Scientist: The target is a histidine triad protein from Betaproteobacteria: MSDCELCIRSTLPILWQNKTFRIVLVNNQNIRGYLRLELIDHVKEIHHLTPAIQSEMYKIINIIEQIITDIYKPEKINLASLGNKTPHLHWHIIARFMNDNFFPESIWADPVRHNKFENSIDEINQLKQQLDLNLNH

The starting nanobody, numbered sequentially along its chain, is: QVQLVESGGGLVQSGDSLRLSCTASGRLGDFFNVGWYRQAPGKRRELVADIITEGNIIYADSVKGRFTISRDNTKDTVYLQMNSLKPEDTAVYYCNAQDILTEKFYWGKGTQVTVSS

Here is the predicted structure of the unmutated complex.
């Protein structure tokens, strides 16, 4: 609890939250359409969750993917759940474009391009609206 | 740059109500998450309430059912209605705004709320 960054309120903007999960915007890495789904409670691994929470998690991921697809029209969506540095369950949900700075490599590779790739105000507003419309609170 | 000014604090008795106001010097709009935090003597600043959207509001467990946050974007003002106040609610209450685009936080200077037994 005390040393886990995700147990403390995120410094990243929260776009949506219920009692179990929150969705934050990652907008400081020159990547359009990058969200994190974070478990509010400190749980390390998926298999420590009840089947009901696991089911809710994948339903939310699916809805986020549909929303990102509708807003950003990406070439692909990448999903990753790491946690070596912060062993608190979270997912990276990342829109990928053929001209993004890393394609076809992951965003954790060295960039191969240096394009400016920012969310617009309209895209962020649509994210907030669609998350609120499509997800239970 | 946004400046936040809190008002409405004071000394009250247990069970009383207070309404805090926070007025911004700039436009808050929908691109700011806004909220209230508090800090009691010797404790860390803690979340009281955040507005993410009109339909998505976060409350600390200790204030749920007693406190209500709201905002009026036409006045660039955030409110905290505090009912059934308890001595443990005694703290400096801070208004907060976070710009969603830049992630930057803005804080007010705070307003003191003191609840006597």
């Amino acid at each position: 609890m005390s040393d886990c960054e995700l147990c403390i309120r995120s410094t990243l903007p929260i776009l949506w939250q219920n009692k179990t999960f929150r969705i934050v915007l990652v907008n400081n890495q020159n990547i359009r359409g990058y969200l994190r789904l974070e478990l509010i409670d400190h749980v390390k691994e998926i298999h420590h969750l009840t089947p009901a929470i696991q089911s809710e998690m994948y339903k939310i991921i699916n809805i986020i993917e549909q929303i990102i697809t509708d807003i950003y029209k990406p070439e692909k969506i990448n999903l990753a759940s790491l946690g070596n540095k912060t062993p608190h369950l979270h997912w990276h949900i990342i829109a990928r474009f053929m001209n993004d700075n890393f394609f076809p490599e992951s965003i954790w590779a060295d960039p191969v391009r240096h394009n400016k790739f920012e969310n617009s105000i309209d895209e962020i507003n649509q994210l907030k609206q669609q998350l609120d419309l499509n997800l239970n609170h | 740059q946004v400046q936040l000014v809190e008002s409405g604090g004071g000394l009250v008795q247990s069970g009383d109500s207070l309404r805090l106001s926070c007025t911004a010097s700039g436009r808050l709009g929908d691109f700011f998450n806004v909220g209230w935090y508090r800090q009691a003597p010797g404790k860390r600043r803690e979340l009281v309430a955040d507005i993410i959207t009109e339909g998505n509001i976060i409350y600390a467990d200790s204030v749920k059912g007693r406190f209500t946050i709201s905002r009026d974007n036409t006045k660039d003002t955030v409110y905290l209605q505090m009912n059934s106040l308890k001595p443990e609610d005694t703290a400096v209450y801070y208004c907060n705004a976070q710009d969603i685009l830049t992630e930057k936080f803005y804080w007010g200077k705070g307003t003191q709320v003191t609840v006597s037994s």

Colleague: Every structure and outcome here is a computed prediction, not a laboratory measurement.

Scientist: The first trial is Phe31Trp in CDR1, where phenylalanine rests against target Ile121 and Asn125. Is it worth pursuing for binding?

Colleague: Not for binding, which is predicted to be about unchanged, so the baseline stays. Tryptophan keeps target Ile121 but loses Asn125, while binder Ile100 reaches target Leu15. A larger ring seems to offer no net benefit.

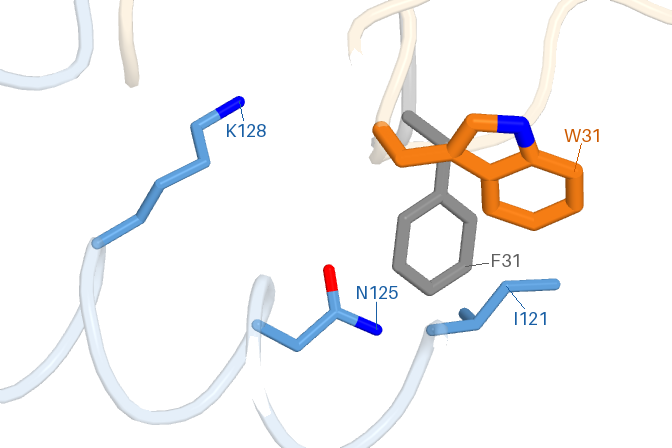
Phe31Trp near target Ile121, Asn125 and Lys128, with the old side chain gray, the new one orange and target residues blue. Here and below, any dashes link polar atoms that lie close in one sampled model; a bond that most other predictions lack is treated as absent in the text.

Scientist: How would you classify Phe31Lys, replacing that same ring: enhancing, neutral or detrimental?

Colleague: Strongly enhancing for predicted affinity, and it becomes the baseline. Lysine also touches only target Ile121, but binder Thr53, Asn56 and Ile100 gain packing against target Lys128, Trp16 and Ile121, respectively. A flexible chain may let the surrounding loops settle better than either ring does.

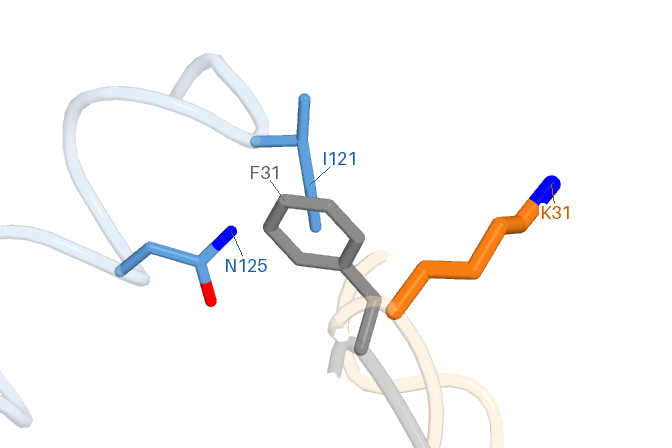
Phe31Lys beside target Ile121 and Asn125.

Scientist: Binder Thr53 in CDR2 now leans on target Lys128. How would a Thr53Tyr variant fare?

Colleague: Likely far worse than the baseline. Tyrosine keeps that contact and hydrogen-bonds to target Asn125. However, binder Asn33 and Ile52 lose their hydrogen bonds to target Lys128, and binder Asn56 leaves target Trp16. The bulky ring probably disturbs its neighbors.

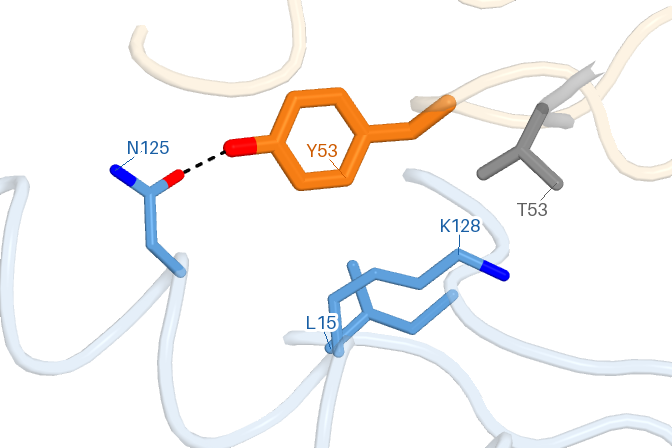
Thr53Tyr near target Leu15, Asn125 and Lys128, with the old binder laid onto the new pose.

Scientist: Binder Glu103 in CDR3 sits against target Pro13. How does Glu103Ala stack up against the baseline?

Colleague: Ahead on predicted binding, so it carries forward. Alanine still meets the proline, and binder Asp30 gains a backbone hydrogen bond to target Asn125, although binder Lys64 nears the like-charged target Lys19. A methyl group plausibly suits the nonpolar proline ring better than a carboxylate does.

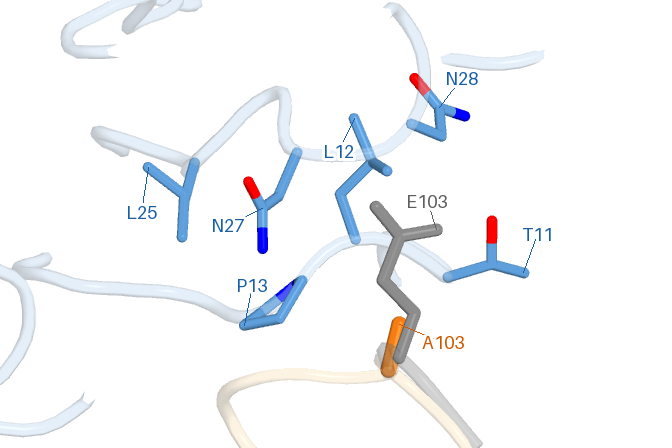
Glu103Ala among target Thr11, Pro13, Asn27 and Asn28.

Scientist: Phe105Thr removes a CDR3 ring that lies against target Arg9 and Thr11. Is it likely to gain or lose affinity?

Colleague: It is expected to lose a great deal. Threonine finds no lasting target contact, and binder Asp30 loses its backbone bond to target Asn125. The smaller side chain probably cannot reach the surface the ring covers.

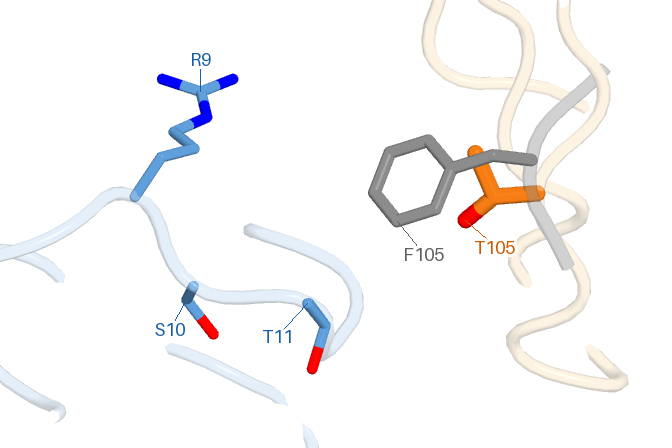
Phe105Thr beside target Arg9, Ser10 and Thr11.

Scientist: In CDR2, Ile52 touches target Ile14 and Leu15 and bonds through its backbone to Lys128, while binder Ile58 touches target Gln17. Is binding worse after Ile52Val/Ile58Val?

Colleague: Yes, it is predicted to be much worse. The valines keep those contacts, but the pose shifts and binder Asp30 loses its bond to target Asn125. Shorter side chains may fit less snugly, though neither replacement can be blamed alone.

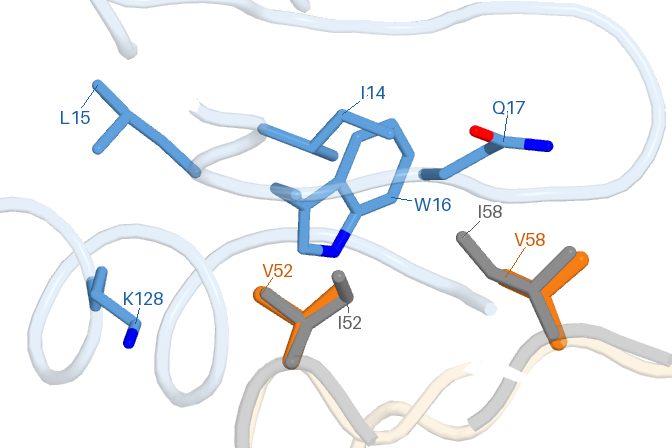
Ile52Val/Ile58Val with target Ile14, Leu15, Gln17 and Lys128.

Scientist: Binder Leu101 in CDR3 contacts target Ile121 and Ile124, and its backbone bonds to target Asn27. Is Leu101His worth pursuing?

Colleague: No, modelled binding is far weaker. Histidine retains those contacts and adds a hydrogen bond to the backbone of target Asn119, but binder Ile100 loses target Ile121, and binder Asp30 loses target Asn125. A polar ring probably suits this hydrophobic patch poorly, despite the extra bond.

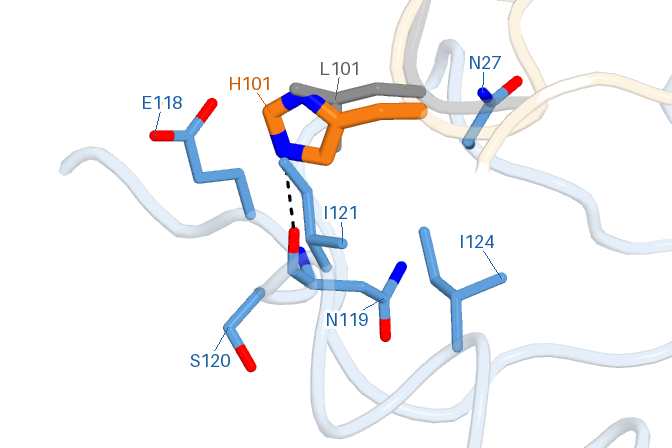
Leu101His near target Asn27, Asn119, Ile121 and Ile124.

Scientist: Neighboring binder Ile100 also touches target Ile121 and Ile124. Is the swap Ile100Leu/Leu101Ile enhancing, neutral or detrimental?

Colleague: Enhancing, by prediction, and this is the new baseline. Both positions keep the same partners, so the contacts don't explain the gain. Different branching may improve the hydrophobic fit, but the credit belongs to the pair.

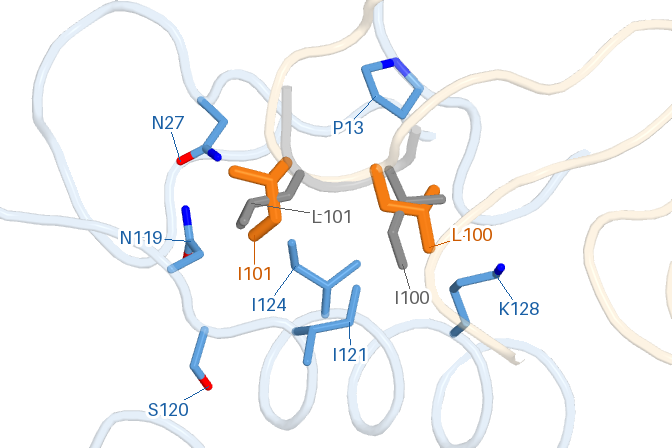
Ile100Leu/Leu101Ile with target Asn27, Ile121 and Ile124.

Scientist: Were the binder to carry Leu100Arg, replacing the leucine against those target isoleucines, how would it fare?

Colleague: Likely far worse than the baseline. No reliable pose emerges, so there are no new contacts to interpret. Placing a charge against hydrophobic side chains is presumably costly.

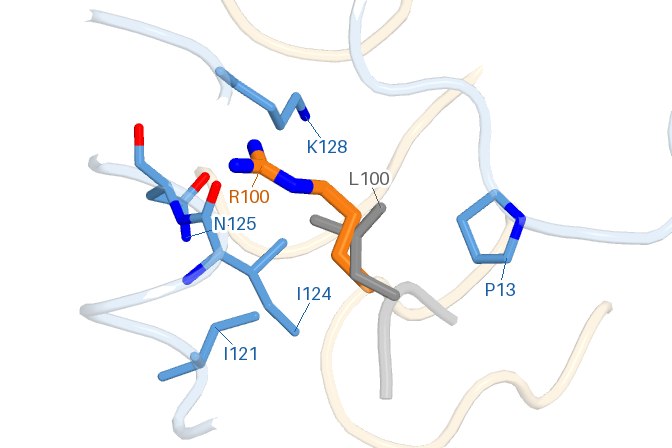
Leu100Arg laid onto the earlier design's pose, near target Ile121, Ile124 and Lys128.

Scientist: Ala103Gly removes the methyl group touching target Pro13. How does it compare with the baseline?

Colleague: It falls behind in predicted binding. Glycine only grazes target Thr11, Pro13 and Asn27, and binder Ile101 trades target Ile124 for Glu118. Losing the methyl may both reduce packing and loosen CDR3.

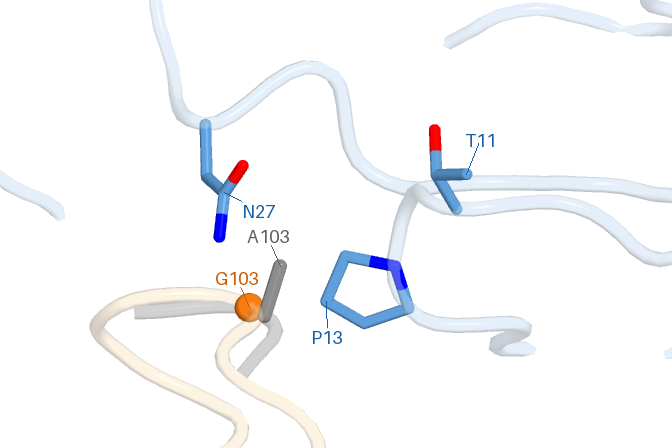
Ala103Gly beside target Thr11, Pro13 and Asn27.

Scientist: In CDR2, Asp50 forms a salt bridge with target Arg9. Binder Asn56 touches target Trp16 and His137 and bonds to the Gln17 backbone. Would Asp50Gly/Asn56Val gain or lose affinity?

Colleague: A large loss is predicted, and the binder cannot be placed with confidence. Glycine cannot form the salt bridge and valine's side chain cannot hydrogen-bond, so either or both could be responsible.

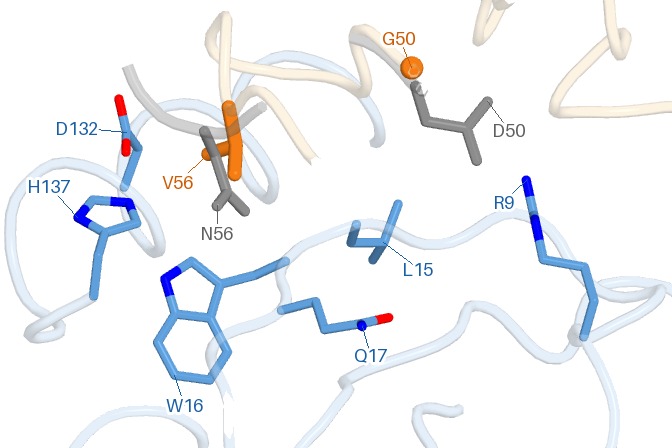
Asp50Gly/Asn56Val laid onto the earlier design's pose, near target Arg9, Trp16, Gln17 and His137.

Scientist: The backbone of Gly55 in CDR2 hydrogen-bonds to target His137. Is the binder worse after Gly55Thr?

Colleague: No, computed binding is about the same, and the baseline keeps glycine. Threonine bonds to target Asp132 instead, apparently an even trade.

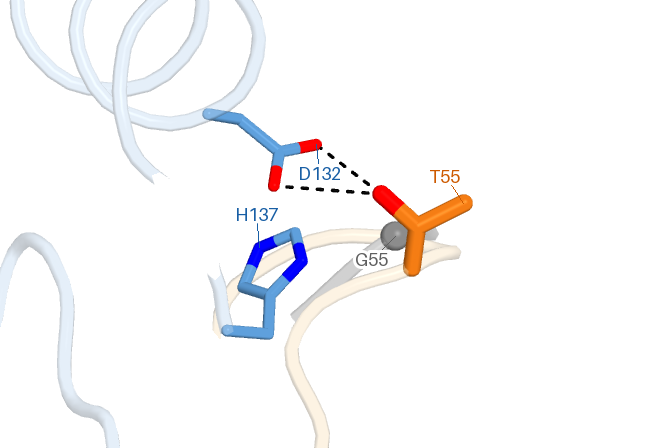
Gly55Thr with target Asp132 and His137.

Scientist: Asp30Ala/Asn56Tyr changes the CDR1 residue whose backbone bonds to target Asn125, plus the CDR2 asparagine meeting target Trp16, Gln17 and His137. Is it worth pursuing?

Colleague: No, it is predicted to bind much worse. Tyrosine preserves the asparagine's contacts, while alanine merely brushes target Ile121. Binder Leu100 moves from target Ile121 to Pro13 and Asn27, and binder Thr53 and Gln98 lose their respective hydrogen bonds to target Asp132 and Thr11. This wider rearrangement may explain the loss, but the trial doesn't separate the replacements.

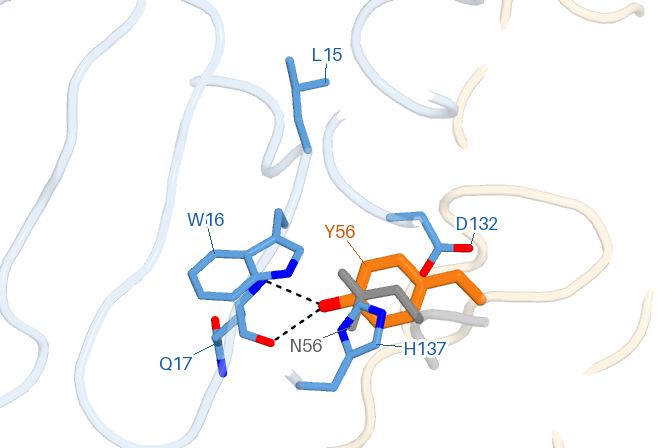
Asn56Tyr near target Trp16, Gln17 and His137.

Scientist: Binder Phe105 currently rests on target Thr11. How would you classify Phe105Asn?

Colleague: Detrimental to predicted affinity. Asparagine has no stable hold on the target, and binder Ile101 loses target Ile124, although binder Leu47 picks up target Arg9. As with threonine, a small polar group seems a poor substitute for the ring.

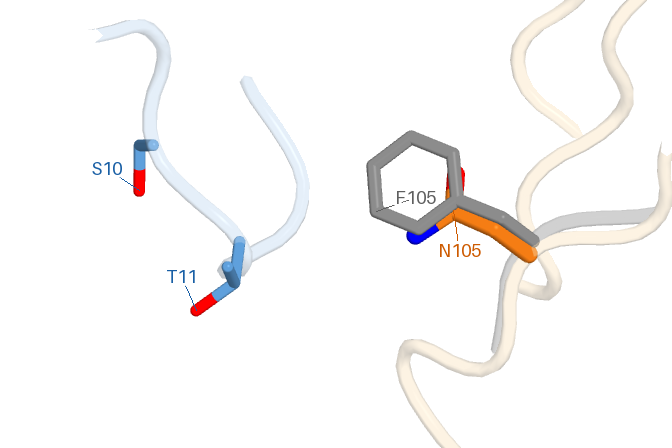
Phe105Asn beside target Ser10 and Thr11.

Scientist: How would the binder fare with Asp30Leu, at the position whose backbone bonds to target Asn125?

Colleague: It is expected to be on par with the baseline, so aspartate stays. Leucine keeps the bond and adds packing against that asparagine. A bond made by the backbone may be why such different side chains both serve.

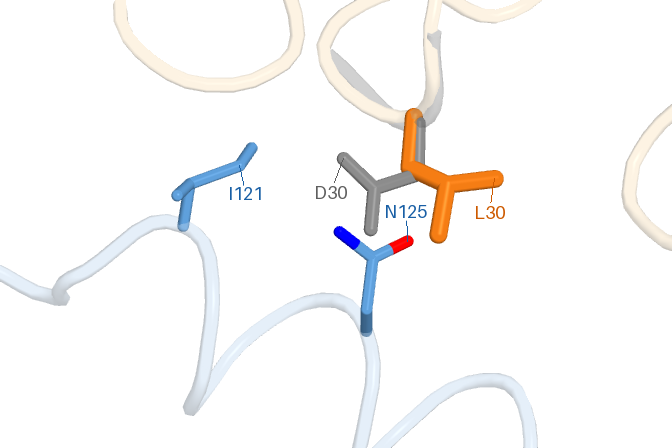
Asp30Leu near target Ile121 and Asn125.

Scientist: Binder Lys31 touches target Ile121, and binder Ala103 touches target Pro13. How does Lys31Met/Ala103Trp stack up?

Colleague: Far behind the baseline in predicted binding, with no dependable pose. Tryptophan may crowd the proline, but losing the lysine could matter too.

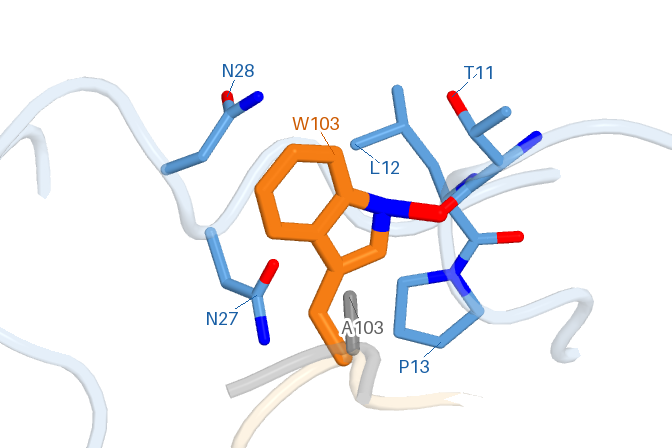
Ala103Trp among target Thr11, Pro13, Asn27 and Asn28.

Scientist: Which design comes out best overall?

Colleague: The one carrying Phe31Lys/Ile100Leu/Leu101Ile/Glu103Ala, which has a confidently modelled interface and is predicted to bind far better than the start: QVQLVESGGGLVQSGDSLRLSCTASGRLGDKFNVGWYRQAPGKRRELVADIITEGNIIYADSVKGRFTISRDNTKDTVYLQMNSLKPEDTAVYYCNAQDLITAKFYWGKGTQVTVSS

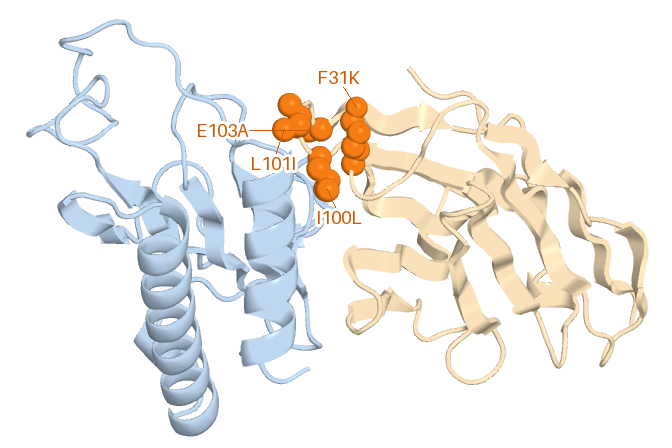
The final complex, with the target pale blue, the binder pale orange and side chains that differ from the start as orange spheres.

Scientist: What does this target want from a binder?

Colleague: In CDR3, the predictions favor branched hydrophobic residues, Leu100 and Ile101, against target Ile121 and Ile124. They also favor a small Ala103 against target Pro13 and the Phe105 ring over target Thr11. In CDR1, flexible Lys31 does better than phenylalanine or tryptophan.

The favored design keeps its original CDR2: Asp50 pairs with target Arg9, Ile52 covers target Ile14 and Leu15, compact Thr53 meets target Lys128 and Asp132, and Asn56 and Ile58 hold the target strand around Gln17. Apart from Thr53, the evidence for these comes from paired replacements. Binder position 30 tolerates leucine, and 55 tolerates threonine.

The predictions argue against arginine at binder position 100, histidine at 101, tyrosine at 53, glycine at 103, small polar residues at 105, and shortening 52 and 58 together. An added hydrogen bond seems to be worth little if the neighboring contacts suffer for it.